Biochemist: The target is Enhancer of yellow 2 transcription factor, from the melanogaster group: MPNSKETGTDPDPVDDLKLSGSDSVALKDLLQKRLLECGWRKDIEEMIRHTIEERGVANLSRDQLAAEIVPHARALVPDVIKKEMLMRVRAALESSLPPEKN

The starting antibody Fv, numbered sequentially along each chain, is: VH: EVQLVESGGGLVQPGGSLRLSCAASAFYFKSSIMNWVRQAPGKGLEWVGEIKLKADSYTTHYAESVKGRFTISRDDSKNSLYLQMNSLKTEDTAVYYCARLEIRGPDGGYIDSGFDPWGQGTTVTVSS VL: DIVMTQTPLSLSVTPGQPASISCKSSQSLVRDEGTTLLNWVLQKPGQSPQRLIYEVSKRASGVPDRFSGSGSGTDFTLKISRVEAEDVGVYYCMQLFSLPTFGQGTKLEIK

Modelled complex:
């Protein structure tokens, strides 16, 4: 999840606001579903296979493979999915924000 | 080794068209933003344009000097980048390079780390 | 477009002496998350360009530690602590804050 901080139109800071455990689980499940539906997981599997075929399994450690794959896996996430997740995180955080006097 | 090889350069008259190709090997092409950069004889480097990923709907951007005349495309199944150049002018005479926009690993976050690699270049000469 | 201005445009250096190249951008290259997207590119005679420095000061793989980059905001410097014959070529600064633009280049020669 992006490390974003939500604020309303007012100047009040929301420094310690975090997703609830149930909201966090629900959002992770939705993200996994969206990524599966768009073929993202298949693309990652293809990229891993391609990397192993091109470099040879003897020439790659697990750490080297992960370091090469993760930035590109993030880049392969469609913008529409990123935007949907951001909107839902914002909505979940706003619904948990108490109205309160200073 | 990570490599880019341009081809398709040649001599063409003003007003003509030419299509350049860039073949990529030894990296996962589908996840890389690709760029064209040119260098006129005896001059500096000039960015021409970029093409983003399928995840970004293959969005393209161009330098003002080529907008409307040049079109960047890619074929991810062939690991290939293309530059279609139309309405060519003598000012378009240059060596054309393709370049990959590299990103660095997750420990420091994900960020653009410059162009690496660059191809060897292909020469376009626009002359009557 | 962000204009990148390099000085000097030409530089003659005795081997073993330091060299310094300035690059100024027409606006700040610092993104909201704090990273500064300024690169240095070297083109040796008869070769394709190659990445030298990224994020102001980080050396690309295989670049000797006699090369260092510094600067902030709009003012950037590439330094070579002891110039060697293999360092001849044209040095470009380039920004990635927006659509890429290059400086005019600085030609380094040995005298």
């Amino acid at each position: 999840m992006p490390n974003s901080k939500e604020t309303g139109t007012d100047p009040d800071p929301v420094d310690d606001l975090k997703l609830s455990g149930s909201d966090s689980v629900a959002l992770k499940d939705l993200l996994q579903k969206r990524l599966l539906e768009c073929g993202w997981r298949k693309d990652i599997e293809e990229m891993i296979r391609h990397t192993i075929e091109e470099r040879g399994v003897a020439n790659l450690s697990r750490d080297q493979l992960a370091a090469e794959i993760v930035p590109h896996a993030r880049a392969l996430v469609p913008d529409v999915i990123k935007k949907e997740m951001l909107m839902r995180v914002r909505a979940a955080l706003e619904s948990s924000l108490p109205p309160e006097k200073n | 080794e990570v490599q880019l090889v341009e081809s398709g350069g040649g001599l063409v008259q003003p007003g003509g068209s030419l299509r350049l190709s860039c073949a990529a090997s030894a990296f996962y092409f589908k996840s890389s933003i690709m760029n064209w950069v040119r260098q006129a004889p005896g001059k500096g480097l000039e960015w021409v344009g970029e093409i983003k990923l399928k995840a970004d709907s293959y969005t393209t951007h161009y330098a003002e000097s080529v907008k409307g005349r040049f079109t960047i495309s890619r074929d991810d199944s062939k690991n290939s980048l293309y530059l279609q150049m139309n309405s060519l002018k003598t000012e378009d005479t240059a060596v054309y390079y393709c370049a990959r926009l590299e990103i660095r690993g997750p420990d420091g976050g994900y960020i653009d780390s410059g162009f690496d690699p660059w191809g060897q270049g292909t020469t376009v000469t626009v002359s009557s | 477009d962000i204009v990148m201005t390099q000085t000097p445009l030409s530089l003659s250096v005795t081997p073993g002496q330091p060299a310094s190249i300035s690059c100024k951008s027409s606006q700040s290259l610092v993104r909201d998350e704090g990273t500064t997207l300024l690169n240095w590119v070297l083109q040796k005679p008869g070769q394709s360009p190659q990445r030298l420095i990224y994020e102001v000061s980080k050396r690309a793989s295989g670049v000797p530690d006699r090369f260092s980059g510094s600067g902030s905001g709009t003012d950037f410097t590439l330094k070579i602590s002891r110039v060697e014959a293999e360092d001849v070529g044209v040095y470009y600064c380039m920004q990635l804050f927006s659509l890429p633009t290059f400086g005019q280049g600085t030609k380094l020669e040995i005298k």

Structural biologist: All structures and binding effects here are computed, and would need experiments to confirm them.

Biochemist: Heavy Y28 hydrogen-bonds to the target's D43 backbone and lies against E46, M47 and H50. Is Y28K neutral for binding?

Structural biologist: No, it's predicted to be detrimental. The mutant has no reliable pose, but lysine presumably cannot replace the ring's broad packing surface.

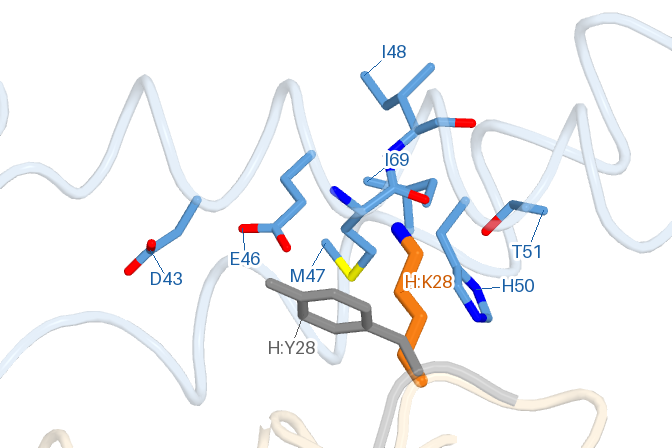
Heavy Y28K overlaid on the earlier pose near target D43, E46, M47 and H50, with the old side chain gray, the new one orange and target residues blue. These views use one predicted model apiece and draw its polar contacts as dashes; some don't hold up in repeat predictions, and the text doesn't count them.

Biochemist: Heavy S31 hydrogen-bonds to target H72 through both backbone and side chain, and nestles against H72 and L76. Does S31T make a better binder?

Structural biologist: No, a worse one by prediction. Its contacts are uncertain; threonine keeps a hydroxyl, so the added methyl may crowd the site.

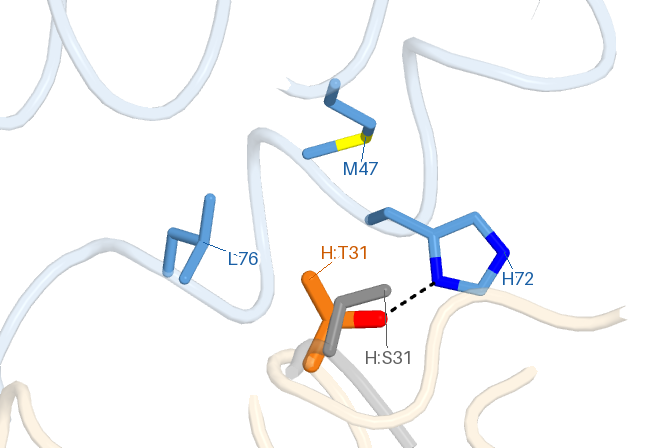
Heavy S31T beside target M47, H72 and L76.

Biochemist: Is heavy S31I, at that same contact with target H72 and L76, favorable?

Structural biologist: No, it's computed to be unfavorable. No dependable pose emerges, but added bulk and the missing hydroxyl are plausible causes.

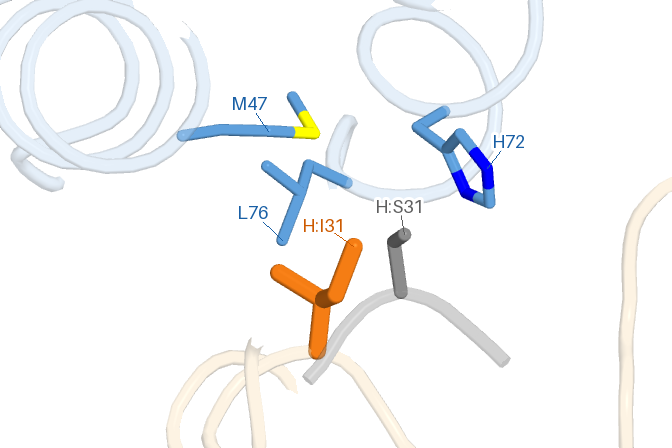
Heavy S31I beside target M47, H72 and L76.

Biochemist: Heavy L53 rests on target A75. What does L53E do?

Structural biologist: It weakens predicted binding. The geometry is unresolved, though a carboxylate is probably a poor partner for alanine's methyl group.

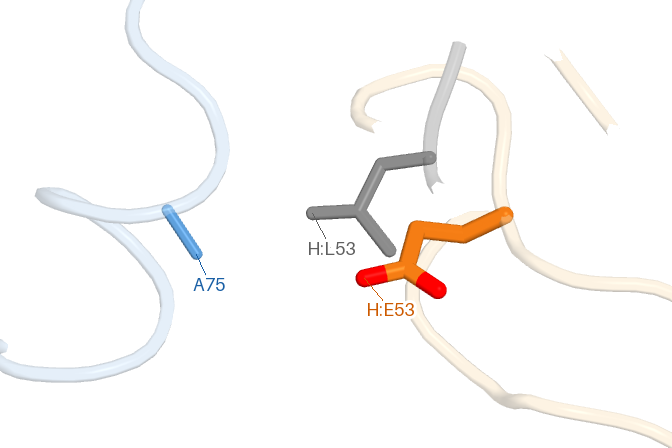
Heavy L53E beside target A75.

Biochemist: Back to the heavy Y28 ring, lying on target E46, M47 and H50. Is Y28E neutral?

Structural biologist: No, it's expected to hurt. The mutant can't be placed reliably, but it likely loses ring packing while bringing negative charge near target D43 and E46.

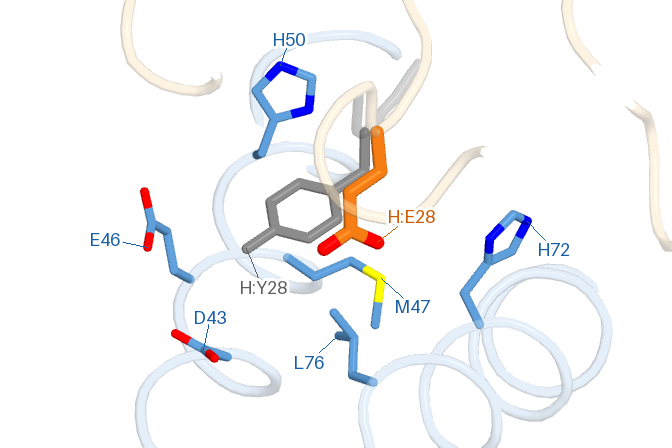
Heavy Y28E overlaid on the earlier pose near target D43, E46, M47 and H50.

Biochemist: Heavy K30 forms a salt bridge with target E46. Does K30D improve the binder?

Structural biologist: No, it's modelled as worse, so the starting design remains the incumbent. Without a trustworthy pose, I can only infer that attraction turns into repulsion.

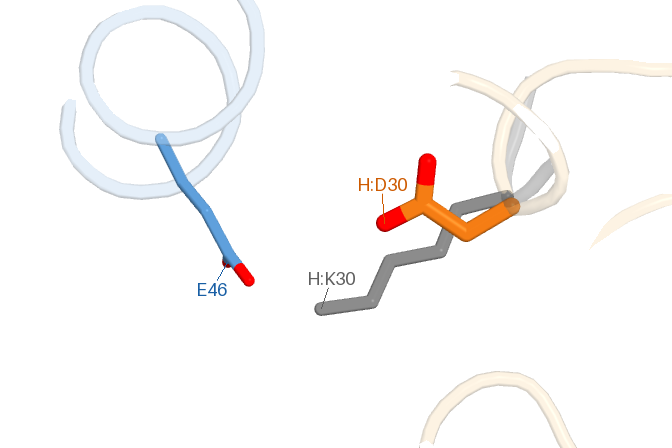
Heavy K30D overlaid on the earlier pose near target E46.

Biochemist: Heavy Y28 bonds to the target's D43 backbone, while heavy S32 only grazes target H72. Are Y28F and S32Y together favorable?

Structural biologist: Yes, the prediction is favorable, and this mutant becomes the incumbent. Heavy F28 loses the hydrogen bond but packs against target D43, E46, M47 and H50. Heavy Y32 lies against target H72 and hydrogen-bonds to it, and heavy K30 adds a salt bridge to target D43. Tyrosine's longer reach may be what helps, but this pair alone can't assign credit.

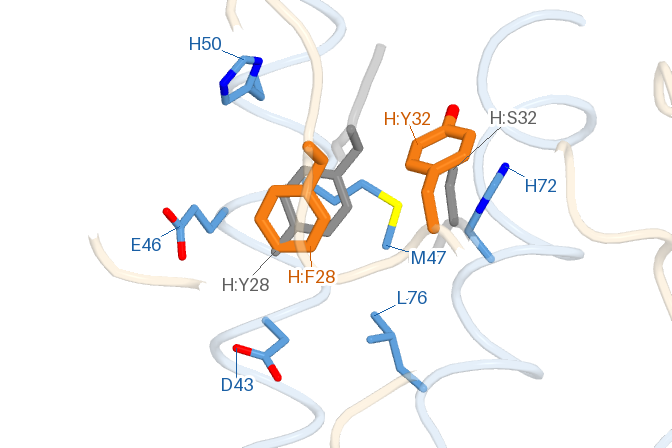
Heavy Y28F and S32Y with target D43, E46, M47, H50, H72 and L76.

Biochemist: Heavy D56 sits close to target D79. What does D56N do?

Structural biologist: It greatly strengthens predicted binding and is carried forward. Heavy N56 hydrogen-bonds to target D79. An amide of nearly the same size probably replaces repulsion between two acids with an attraction.

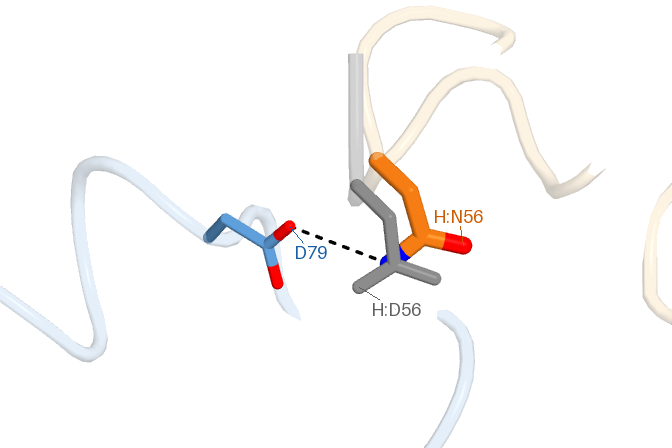
Heavy D56N beside target D79.

Biochemist: In this incumbent, heavy S31 still bonds to target H72. Is S31I neutral here?

Structural biologist: No, it's predicted to be strongly detrimental. Isoleucine touches target M47, H72 and L76, but serine's hydrogen bonds vanish. Heavy Y32 also loses its bond to target H72, and heavy Y110 its packing on target R74. Nonpolar contact apparently can't repay those losses.

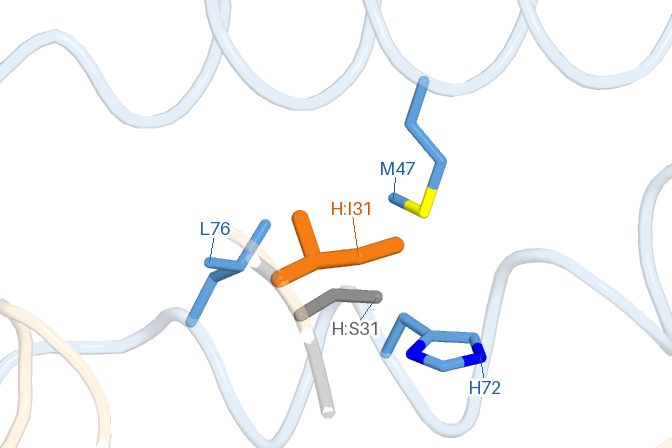
Heavy S31I with target M47, H72 and L76.

Biochemist: Does heavy S31Q, replacing the same partner of target H72, make a better binder?

Structural biologist: No, a worse one in the calculation. Glutamine rests on target M47 without serine's bonds, and the same heavy Y32 and Y110 contacts go, although heavy F28 gains contact with target D43. Glutamine is polar, but probably too long.

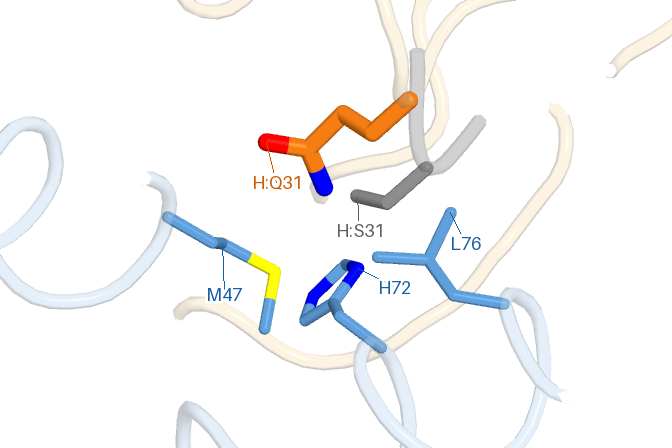
Heavy S31Q with target M47, H72 and L76.

Biochemist: Heavy A26 just brushes target H50 and E54. Is A26Y favorable?

Structural biologist: It's predicted to be about neutral, so the incumbent stays. Tyrosine skims those residues just as lightly, suggesting a peripheral position.

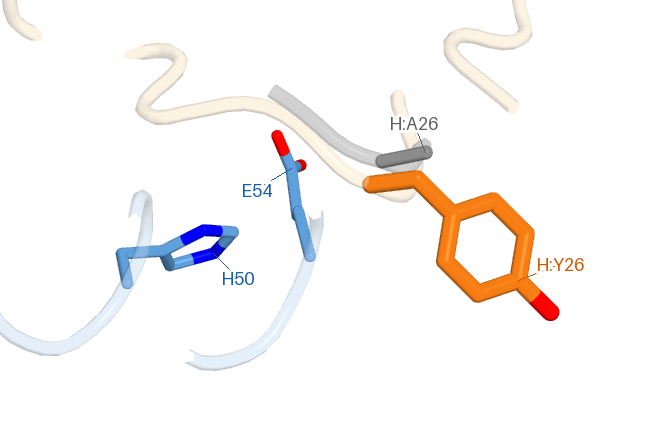
Heavy A26Y near target H50 and E54.

Biochemist: Heavy K30 now pairs with target D43 and E46, and heavy R104 hardly reaches target P71. What do K30R and R104Q do together?

Structural biologist: They weaken computed binding. Heavy R30 keeps both salt bridges and heavy Q104 remains marginal, so the contacts don't explain the loss or single out either mutation.

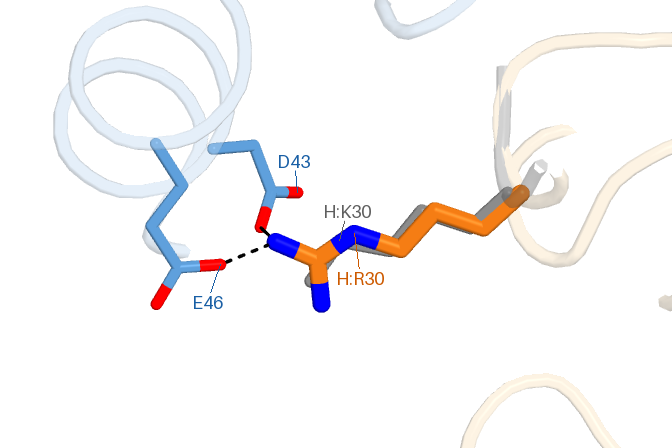
Heavy K30R beside target D43 and E46.

Biochemist: Heavy F28 lies against target E46, M47 and H50. Is the reversion F28Y neutral?

Structural biologist: No, it's predicted to be beneficial, and it gives the new incumbent. The ring keeps its packing and adds hydrogen bonds to the target's D43 backbone and to E46. These seem to outweigh the lost salt bridge between heavy K30 and target D43. It also suggests that heavy S32Y drove the earlier paired gain.

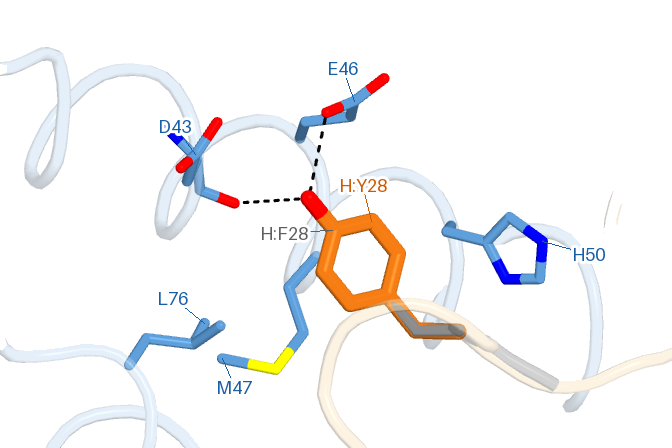
Heavy F28Y with target D43, E46, M47 and H50.

Biochemist: With heavy Y28 making those bonds and packing contacts, does Y28N improve the binder?

Structural biologist: No, it's expected to be far worse. There is no credible pose to inspect, but asparagine is probably too short to reproduce either the bonds or the packing.

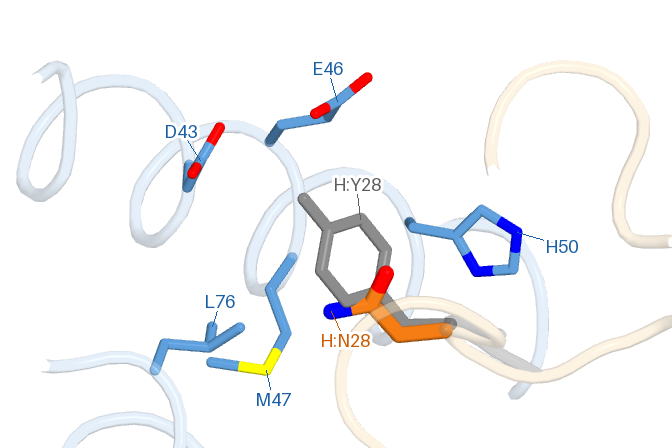
Heavy Y28N overlaid on the earlier pose near target D43, E46, M47 and H50.

Biochemist: Heavy A55 touches target L76 and shares a backbone-to-backbone hydrogen bond with target D79. Is A55Y favorable?

Structural biologist: No, it's modelled as highly unfavorable. Tyrosine keeps those contacts, bonds to target D43 and meets P78, while heavy G109 loses its backbone bond to target R74. The bulk may disturb the fit elsewhere, though the contacts hardly explain so large a drop.

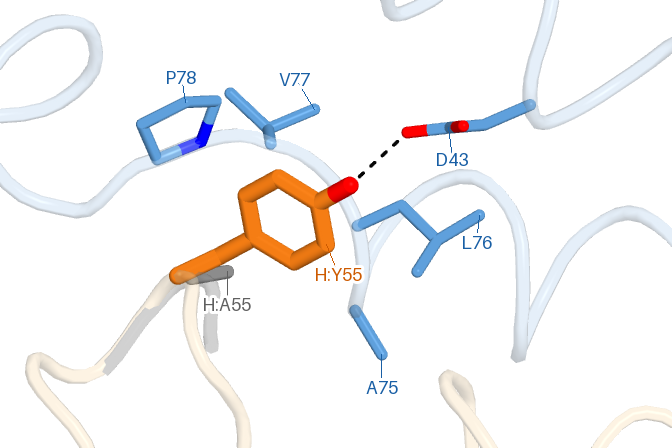
Heavy A55Y with target D43, A75, L76, V77 and P78.

Biochemist: Heavy Y32 packs against and bonds to target H72, while heavy R104 grazes target P71. What do Y32L and R104Y do together?

Structural biologist: They sharply weaken predicted binding. Heavy L32 scarcely reaches target H72, heavy Y104 settles on target P71, and the pose shifts. Heavy Y28 loses its hold on target D43 and E46, bonding to T51 instead. Heavy F27 gains packing on target H50, and heavy K30 a salt bridge to target D43. The new contacts apparently can't replace the old, but neither mutation can be blamed alone.

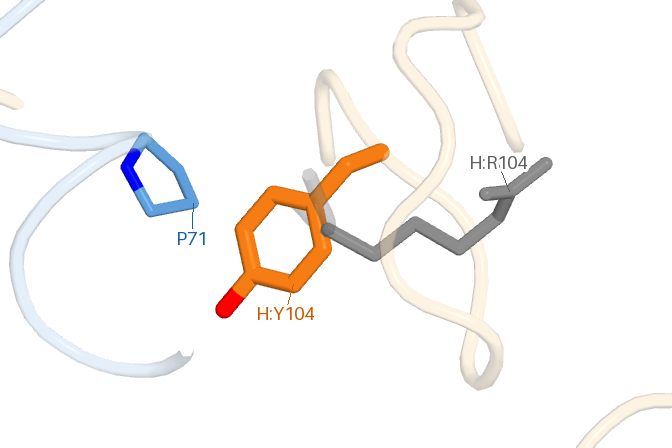
Heavy R104Y beside target P71.

Biochemist: Heavy S31 bonds to target H72, and heavy N56 to target D79. Is S31D with N56H neutral?

Structural biologist: No, it's computed to be severely detrimental. The pose is uncertain. Both larger side chains could disrupt close hydrogen bonds, but their effects can't be separated.

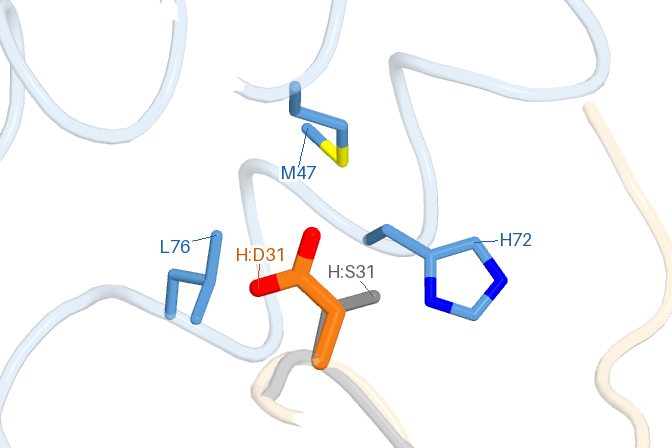
Heavy S31D overlaid on the earlier pose near target M47, H72 and L76.

Biochemist: Which design ranks best overall?

Structural biologist: The one carrying heavy S32Y and D56N, with heavy Y28 restored. It is predicted to bind far better than the start, with a confidently modelled interface: VH: EVQLVESGGGLVQPGGSLRLSCAASAFYFKSYIMNWVRQAPGKGLEWVGEIKLKANSYTTHYAESVKGRFTISRDDSKNSLYLQMNSLKTEDTAVYYCARLEIRGPDGGYIDSGFDPWGQGTTVTVSS VL: DIVMTQTPLSLSVTPGQPASISCKSSQSLVRDEGTTLLNWVLQKPGQSPQRLIYEVSKRASGVPDRFSGSGSGTDFTLKISRVEAEDVGVYYCMQLFSLPTFGQGTKLEIK

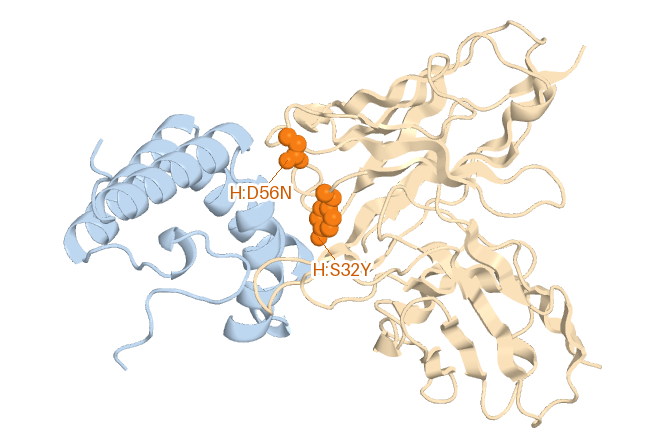
The whole final complex, with the target pale blue, the binder pale orange and side chains that differ from the start as orange spheres.

Biochemist: So what does this target want from a binder?

Structural biologist: The predictions favor heavy-chain loops fitted closely to a mostly helical surface. At the target's D43, E46, M47 and H50 patch, they favor tyrosine at heavy 28, offering both ring and hydroxyl, and a positive lysine at heavy 30. Around target H72, they prefer a small serine at heavy 31 beside tyrosine at heavy 32. Facing target D79, they favor a neutral hydrogen-bonding asparagine at heavy 56.

Heavy L53 and A55 supply nonpolar contact with target A75 and L76. Heavy I103, G109 and Y110 meet the target between P71 and A75, though no mutant probes them.

The predictions argue against acids at heavy 28, 30, 53 or 56, against losing the ring at heavy 28, and against enlarging heavy 31 or 55, even when the bigger side chain makes new contacts.